User: The target is the chemotaxis signal relay protein CheX from Rhodobacterales: MDDVLKLPETMDVARARTLFDDLFRRRGTPLTIDASRVEKASALAVEVMVASARQWRSDGISFAIAPMSDAMLETCGGLGLDPGTFMPAHAPIAKEGGAR
The starting binder is an antibody Fv: VH: QVQLKESGPGLVAPSQSLSITCTVSGFSLTSYFLHWVRQPPGKGLEWLGMMLIGNNERYNSALKSRLSISKDNSKSQVFLKMNSLQTDDTAMYYCASSSRDRIFAMDYWGQGTSVTVSS VL: DIVMTQSPSSLAMSVGQKVTMNCKSSQSLSFLFGFINLLAWYQQKPGQSPKLLIYFATKRDSGVPDRFIGSGSGTDFTLTISSVEAEDLADYFCQQSLKIPLTFGGGTKVEIK

Here is the predicted structure of the unmutated complex.
Amino acid sequence: MDDVLKLPETMDVARARTLFDDLFRRRGTPLTIDASRVEKASALAVEVMVASARQWRSDGISFAIAPMSDAMLETCGGLGLDPGTFMPAHAPIAKEGGAR
Amino acid sequence: QVQLKESGPGLVAPSQSLSITCTVSGFSLTSYFLHWVRQPPGKGLEWLGMMLIGNNERYNSALKSRLSISKDNSKSQVFLKMNSLQTDDTAMYYCASSSRDRIFAMDYWGQGTSVTVSS
Amino acid sequence: DIVMTQSPSSLAMSVGQKVTMNCKSSQSLSFLFGFINLLAWYQQKPGQSPKLLIYFATKRDSGVPDRFIGSGSGTDFTLTISSVEAEDLADYFCQQSLKIPLTFGGGTKVEIK
């Protein structure tokens, strides 16, 4: 619960390196990344997030990026990433009231 | 100053269970990872498992069916239980800690406790 | 599981000689696209607990003398003692921490003539 990492509006290359350092220090603990403020994200920033989701899943530890701004969702979609990439391995996938 | 100390039974008969306590001081169990490592006489090191910061346990897959790790934060203690001991479980048993700055490199070790499995 | 292979299994050296030992992992130990390799080296003197010497393949832990040099990346790593001293009589182990379960190499025994 106390392990929420809030991302700034712009995730450029410099901030992607800061994110790497923050993730490095948080390995071994449950983590939620709050991407609700993100308006622009570099490909490097997204790659670090994907790599961390895979690492936490390999470790068997809860990881999620939630909430995600519309801009962040659009960036991930443009890169071909499934939204489930950032969901915790143990979380049920619930589609409330959704078509399909 | 970080200190770890193992306390165990010394001698255990085959087929019985081993229980070892690691008592820690100088850090919070919520801030460090706690590992169990054993070393048979004259042999190398074998990682047994760990307690992650979020009260999650991870185990050596080869031994998982026989191992249990738990903790008591109020007493600053971590416990190892191993079932169905055999003579090849004779070893020095260590607890060790790792900080977030080392990412599971074990920067503090207890002195170890010797366990002999013999009838 | 990541398999760690050390060589040689043992060696004997005179004081002042250079000691080199190797550790190879079955998979790359690079973490999160960074240049950080999750490989540690431990020294275990006779009758003592292991002591961390090197973490992240190249970084000396606090109080470790400069003669201990970690190098390598990916799957191939080396611990060098540039000028060995009598007190360096020990077993040396590498350990990977990229993937659970954590695994150690079989060790290198260093004896001083």
């Amino acid at each position: 619960m106390d392990d929420v990492l809030k991302l700034p509006e712009t995730m450029d290359v410099a901030r992607a390196r800061t994110l790497f350092d923050d993730l490095f220090r948080r390995r071994g603990t449950p983590l939620t990344i709050d991407a609700s403020r993100v308006e622009k994200a570099s490909a490097l920033a997204v790659e670090v997030m994907v790599a961390s989701a895979r690492q936490w899943r390999s470790d068997g530890i809860s990881f999620a990026i939630a909430p995600m701004s519309d801009a962040m969702l659009e960036t991930c979609g443009g890169l071909g990433l499934d939204p489930g990439t950032f969901m915790p391995a143990h979380a049920p996938i619930a589609k409330e009231g959704g078509a399909r | 100053q970080v200190q770890l100390k193992e306390s165990g039974p010394g001698l255990v008969a085959p087929s019985q269970s081993l229980s070892i306590t690691c008592t820690v001081s100088g850090f919070s169990l919520t801030s460090y990872f706690l590992h169990w490592v054993r070393q048979p006489p004259g042999k190398g090191l074998e990682w047994l498992g760990m307690m992650l910061i979020g009260n999650n346990e991870r185990y050596n897959s080869a031994l998982k069916s026989r191992l249990s790790i738990s903790k008591d934060n109020s007493k600053s203690q971590v416990f190892l239980k191993m079932n169905s001991l055999q003579t090849d479980d004779t070893a020095m048993y260590y607890c060790a800690s790792s900080s977030r700055d080392r990412i599971f490199a074990m920067d503090y070790w207890g002195q170890g406790t010797s366990v002999t499995v013999s009838s | 599981d990541i398999v760690m292979t050390q060589s040689p299994s043992s060696l004997a050296m005179s004081v002042g000689q250079k000691v080199t030992m190797n550790c190879k992992s079955s998979q790359s130990l690079s973490f999160l696209f960074g240049f950080i390799n999750l490989l540690a080296w431990y020294q275990q003197k006779p009758g003592q607990s292991p002591k961390l010497l090197i973490y992240f393949a190249t970084k000396r832990d606090s109080g470790v003398p400069d003669r201990f040099i970690g190098s390598g990346s990916g799957t191939d790593f080396t611990l060098t003692i540039s000028s060995v001293e009598a007190e360096d009589l020990a077993d040396y182990f590498c350990q990977q921490s990229l993937k659970i379960p954590l695994t150690f190499g079989g060790g290198t025994k260093v004896e001083i003539k």
Where do they meet?

Expert: Light CDR-L1 covers a helical patch around target F20, F24 and A51. CDR-H3 and CDR-L3 converge on target R27, while CDR-H2 meets the loops at target T29 and G60. Numbering is sequential along each chain; binder residues are marked heavy or light, and unmarked ones are the target's. All structures and outcomes here are computed, not measured.

User: Light F31 in CDR-L1 touches F20, F24, R27 and Q55. Is the light F31Y variant a stronger binder?

Expert: No, it is predicted to be weaker. Tyrosine keeps only F24 and Q55, and light L32 loses S52, although heavy R100 gains a hydrogen bond to T29. In these surroundings, the hydroxyl may shift the ring off F20.

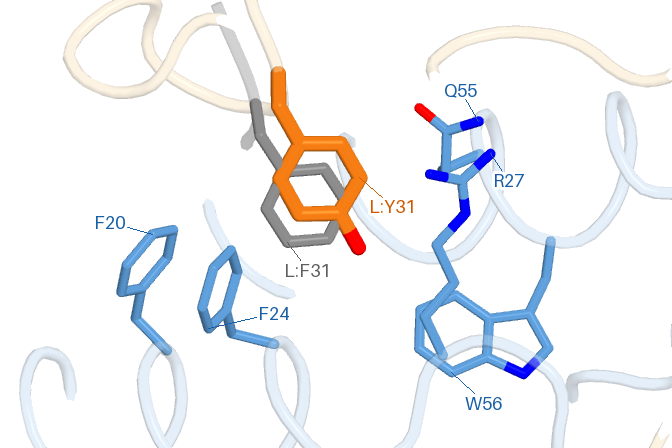
Light F31Y, with the old side chain gray, the new one orange, and target residues including F20, F24 and Q55 blue. Each close-up shows one of several predicted models, with close polar atoms joined by dashes; a bond that most other predictions lack is treated as absent in the text.

User: Heavy F33 in CDR-H1 rests on G28, heavy R58 hydrogen-bonds to the D59 and G60 backbone, and light L98's backbone bonds to R27 and Q55. Classify heavy F33Q + heavy R58K + light L98W: enhancing, neutral or detrimental?

Expert: Strongly detrimental, by prediction. No reliable pose emerges. Lysine may fail to reproduce arginine's hydrogen bonds, but the changes cannot be separated.

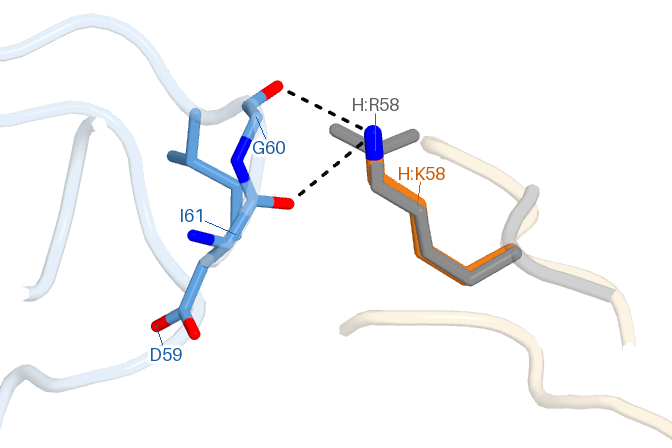
Heavy R58K beside target D59, G60 and I61.

User: Light I36 lies against F20 and F24. Determine whether binding rises after heavy F33T + light I36F, which also alters the G28 contact.

Expert: No, predicted binding falls sharply. The antibody's placement becomes uncertain, so crowding by the larger phenylalanine is only a guess.

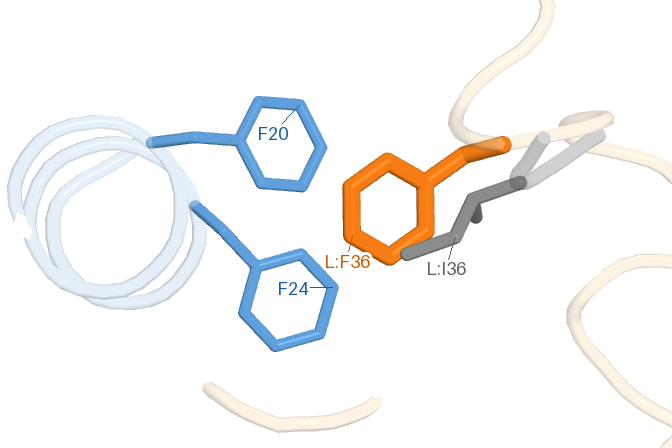
Light I36F, overlaid on the earlier pose, with target F20 and F24.

User: Light L32 contacts F20, A51 and S52. Is light L32F a stronger binder?

Expert: No, it is modelled as weaker. The ring keeps those partners and heavy R100 gains a hydrogen bond to T29, so the contacts do not explain the decline.

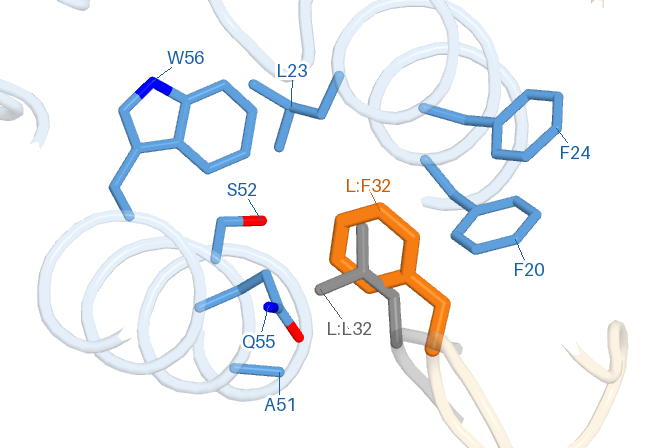
Light L32F among target F20, A51 and S52.

User: Light F56 in CDR-L2 meets F24, and heavy F33 still meets G28. How would you classify heavy F33Y + light F56W?

Expert: As very detrimental to predicted affinity. There is no trustworthy pose to inspect. Both side chains grow, and either might fit poorly.

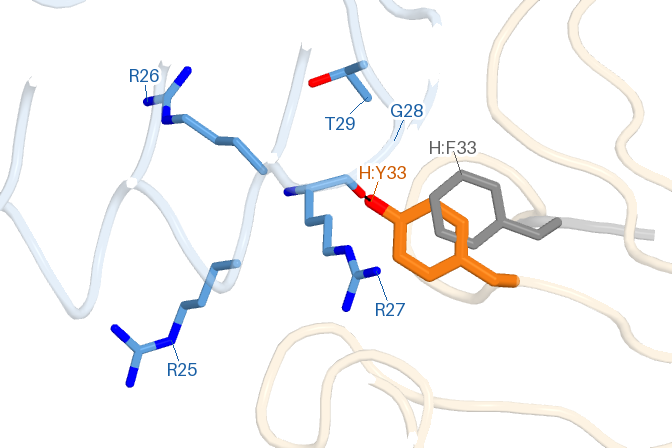
Heavy F33Y near target R27, G28 and T29.

User: Light F35 in CDR-L1 has no consistent partner, unlike heavy F33 on G28. Does binding rise after heavy F33H + light F35W?

Expert: Yes, it is predicted to rise, and this becomes the incumbent, the design that further changes build on. Tryptophan reaches R17, F20 and L44, while histidine only grazes R27. The broad indole probably helps by covering more surface, though neither change is tested alone.

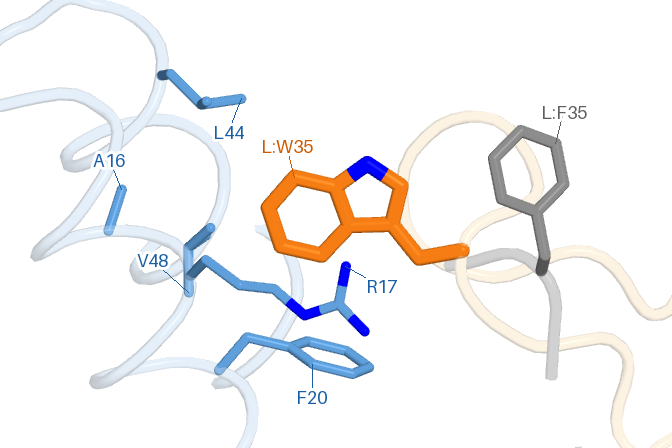
Light F35W with target R17, F20 and L44.

User: Light L32 now touches F20, V48 and A51, and light K99 in CDR-L3 skims R27 and S58. Is light L32G + light K99Y stronger?

Expert: No, weaker binding is expected. Glycine scarcely reaches F20, and tyrosine stays as peripheral as lysine. Lost hydrophobic packing is the likely cost.

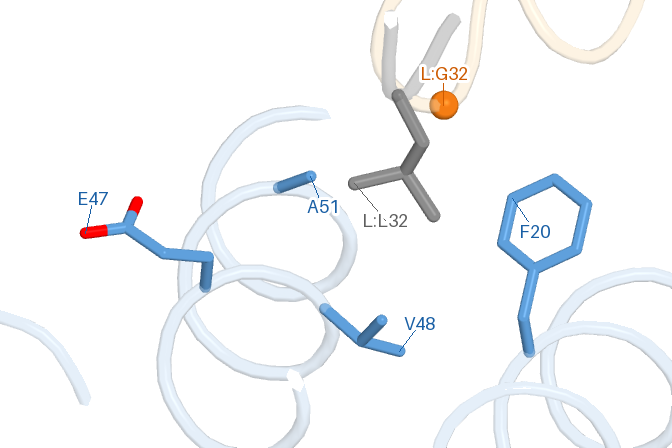
Light L32G facing target F20, V48 and A51.

User: With that leucine on F20, V48 and A51, classify light L32F in the incumbent.

Expert: Neutral in the prediction, so it is not kept. The ring adds L44 and E47, but neighbouring light F33 loses E47, perhaps cancelling the gain.

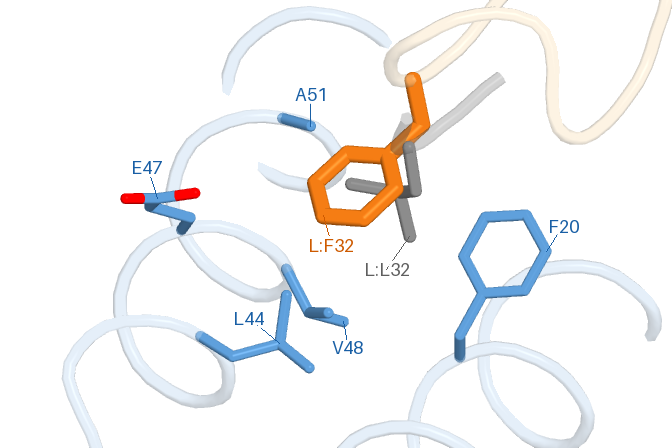
Light L32F with target F20, L44, E47, V48 and A51.

User: Heavy R100 in CDR-H3 leans on R25 and hydrogen-bonds to its backbone. Determine whether binding rises after heavy R100D.

Expert: No, computed binding falls steeply, with no dependable pose. Aspartate is probably too short to preserve those contacts, and it puts another negative charge beside heavy D101.

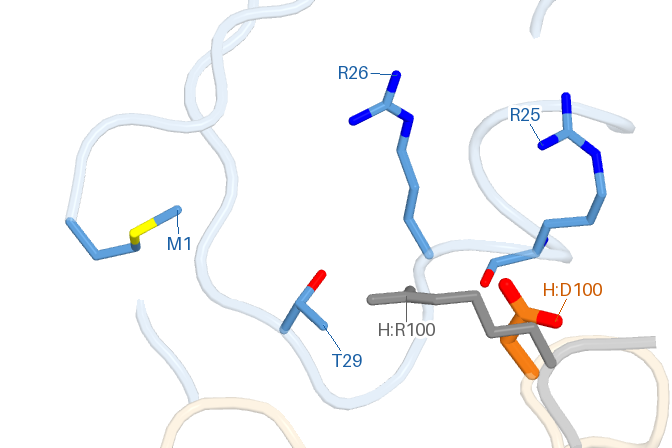
Heavy R100D near target R25, R26 and T29.

User: Heavy H33 grazes R27, light F31 touches F20 and A51, and light W35 covers R17, F20 and L44. Is heavy H33Q + light F31I + light W35I stronger?

Expert: No, it is predicted to be far weaker. The binding arrangement is unresolved, but removing both aromatic side chains from around F20 plausibly contributes.

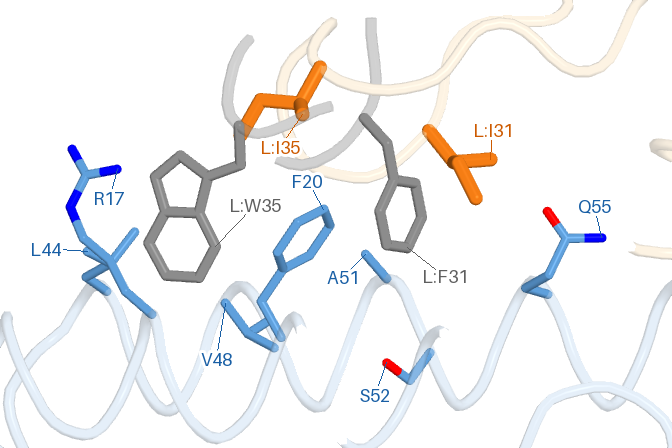
Light F31I + light W35I with target R17, F20, L44 and A51.

User: Heavy I103 in CDR-H3 contacts F24 and R27; light L32 contacts F20, V48 and A51; light I36 contacts F20 and F24. Classify heavy I103P + light L32F + light I36V.

Expert: Enhancing, as modelled, and all three enter the incumbent. Proline keeps the same partners, phenylalanine adds L44 and E47, and valine retains only F24. Since light L32F alone is neutral on this background, its companions seem to matter; the smaller valine may let the loop settle.

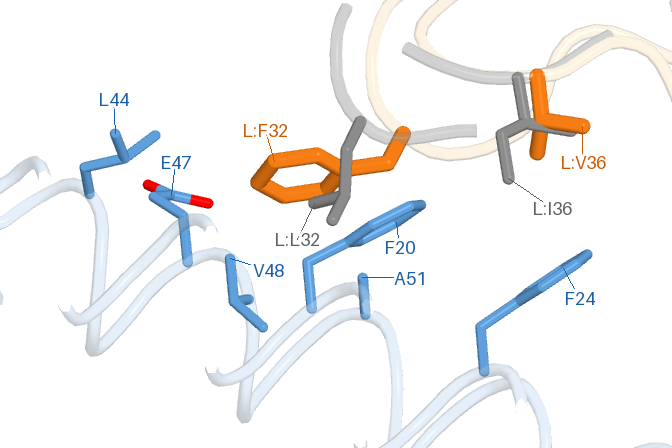
Light L32F + light I36V against target F20, F24, L44 and E47.

User: Heavy D101 forms a salt bridge with R25, light W35 covers R17, F20 and L44, and light F56 meets F24. Does binding rise after heavy D101Y + light W35E + light F56L?

Expert: No, it falls in the prediction. Tyrosine touches R25 without pairing charges, glutamate finds no lasting partner, and light F31 loses A51, though leucine holds F24. Losing the bridge and the indole could each hurt.

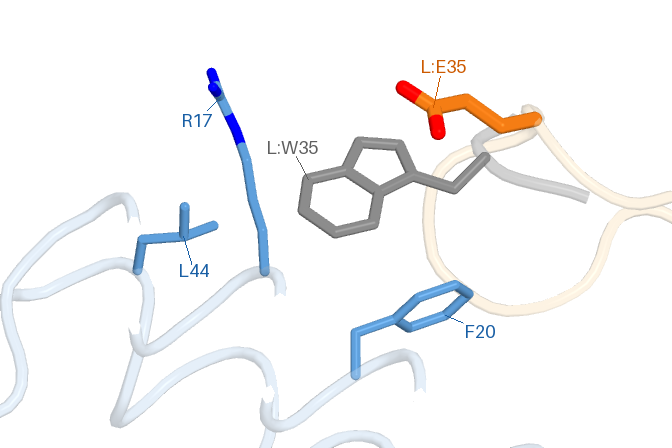
Light W35E beside target R17, F20 and L44.

User: Heavy R100 now just brushes F24, R25, R26 and T29, while light L98's backbone bonds to R27 and Q55. Is heavy R100Y + light L98M stronger?

Expert: No, it is expected to be much weaker. Tyrosine lies against R25 and light V36 gains F20, but the heavy D101 salt bridge and the backbone bond to R27 disappear. Those polar links appear to outweigh the added packing.

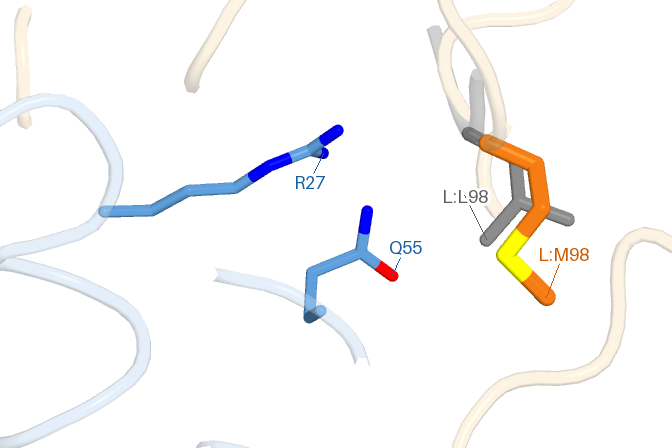
Light L98M with target R27 and Q55.

User: Heavy P103 touches F24 and R27, light L38 in CDR-L1 touches F24, and light K99 skims R27 and S58. Classify heavy P103I + light L38M + light K99N.

Expert: Neutral for predicted affinity, so the incumbent stays. Those contacts persist, isoleucine adds R25, and light V36 gains F20. These positions seem tolerant, unless opposing effects cancel.

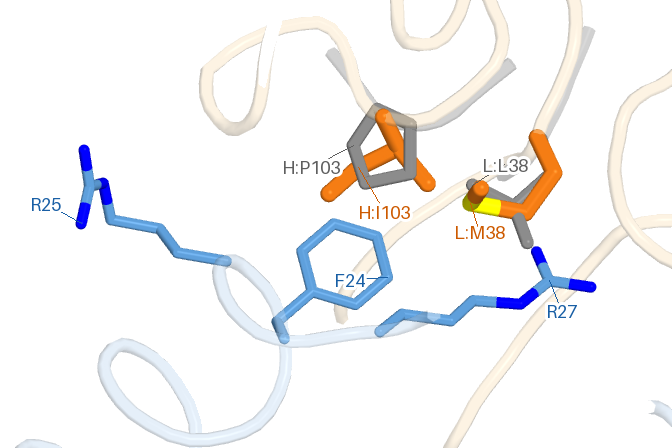
Heavy P103I + light L38M around target F24, R25 and R27.

User: Light F31 now sits against F20, F24, A51 and Q55. Determine whether binding rises after light F31Y here.

Expert: Yes, modelled binding rises, and the change is kept. Tyrosine gives up A51 but holds F20, F24 and Q55. Heavy L52 gains G28, heavy N56 gains I61, and light V36 gains F20. The same change loses F20 in the starting design, so the altered neighbours may now accommodate the hydroxyl.

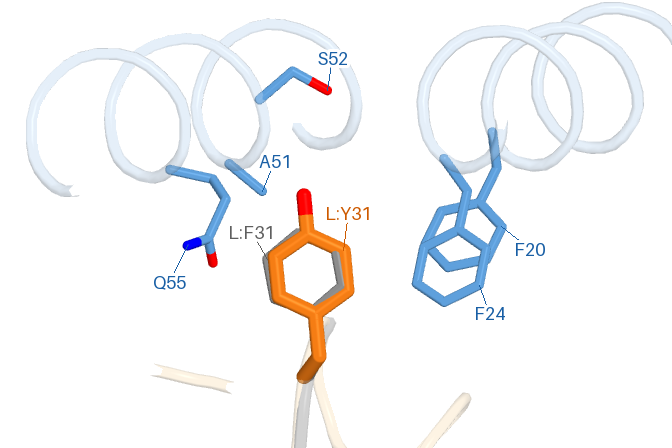
Light F31Y among target F20, F24, A51 and Q55.

User: Heavy N56 in CDR-H2 meets I61, heavy R100 meets R25, and light I100 in CDR-L3 meets D59. Is heavy N56V + heavy R100A + light I100L stronger?

Expert: No, it is computed to be weaker. Valine keeps I61, but alanine only skims F24 and R25, and leucine hardly reaches D59. Looser packing at both spots may be responsible.

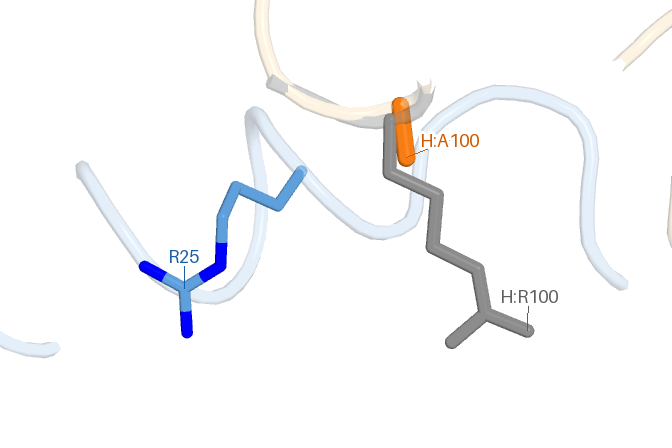
Heavy R100A beside target R25.

User: Heavy H33 grazes R27 and G28, heavy R100 rests on R25, and light L98's backbone bonds to R27 and Q55. Classify heavy H33E + heavy R100Q + light L98D.

Expert: Severely detrimental, by prediction. Glutamate stays marginal, glutamine merely brushes F24 and R25, and aspartate keeps the backbone bonds. Heavy F104 gains D59, while heavy N56 loses I61. Poorer R25 packing and partly buried acids without salt bridges may both cost affinity.

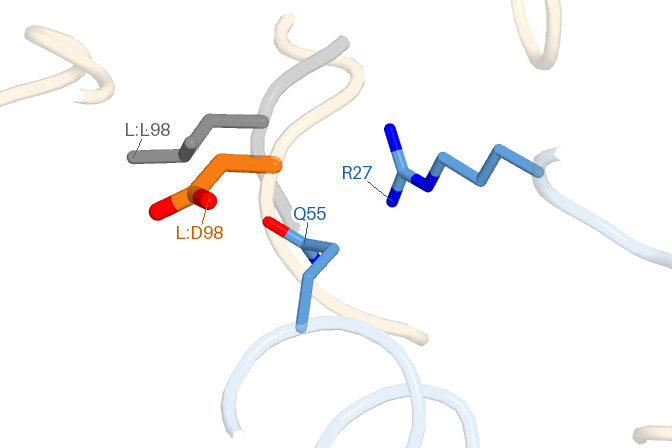
Light L98D with target R27 and Q55.

User: Which design comes out best overall?

Expert: The incumbent, predicted to bind far better than the start, with a confidently modelled interface. It carries heavy F33H + heavy I103P + light F31Y + light L32F + light F35W + light I36V.
Its sequence is: VH: QVQLKESGPGLVAPSQSLSITCTVSGFSLTSYHLHWVRQPPGKGLEWLGMMLIGNNERYNSALKSRLSISKDNSKSQVFLKMNSLQTDDTAMYYCASSSRDRPFAMDYWGQGTSVTVSS VL: DIVMTQSPSSLAMSVGQKVTMNCKSSQSLSYFFGWVNLLAWYQQKPGQSPKLLIYFATKRDSGVPDRFIGSGSGTDFTLTISSVEAEDLADYFCQQSLKIPLTFGGGTKVEIK

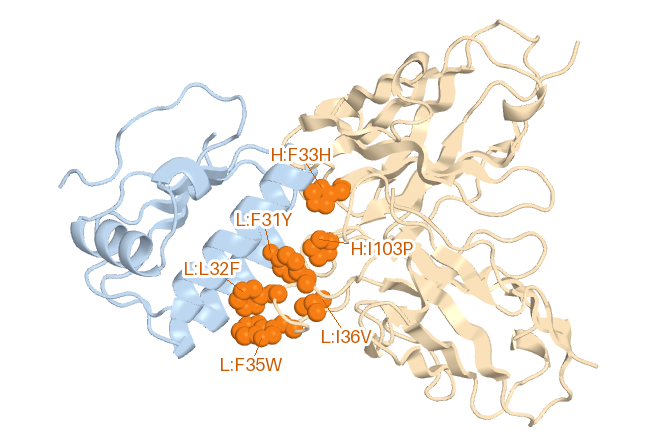
The final complex, with the target pale blue, the binder pale orange, and side chains that differ from the start as orange spheres.

User: What does this target want from a binder?

Expert: The predictions favor aromatic cover around F20: light Y31 toward F24 and Q55, light F32 toward V48 and A51, and light W35 toward R17 and L44. The first two help only in a suitable background, here one with the compact light V36. Nonpolar light L38, light F56 and heavy P103 surround F24.

They also favor keeping the polar edge: long heavy R100 and acidic heavy D101 at R25, heavy R58 at the D59 and G60 backbone, and the backbones of light S97 and light L98 at R27.

They disfavor stripping the large CDR-L1 side chains, replacing heavy R100, and adding acids merely because target arginines are nearby. Much of that evidence comes from combined changes, so individual contributions remain uncertain.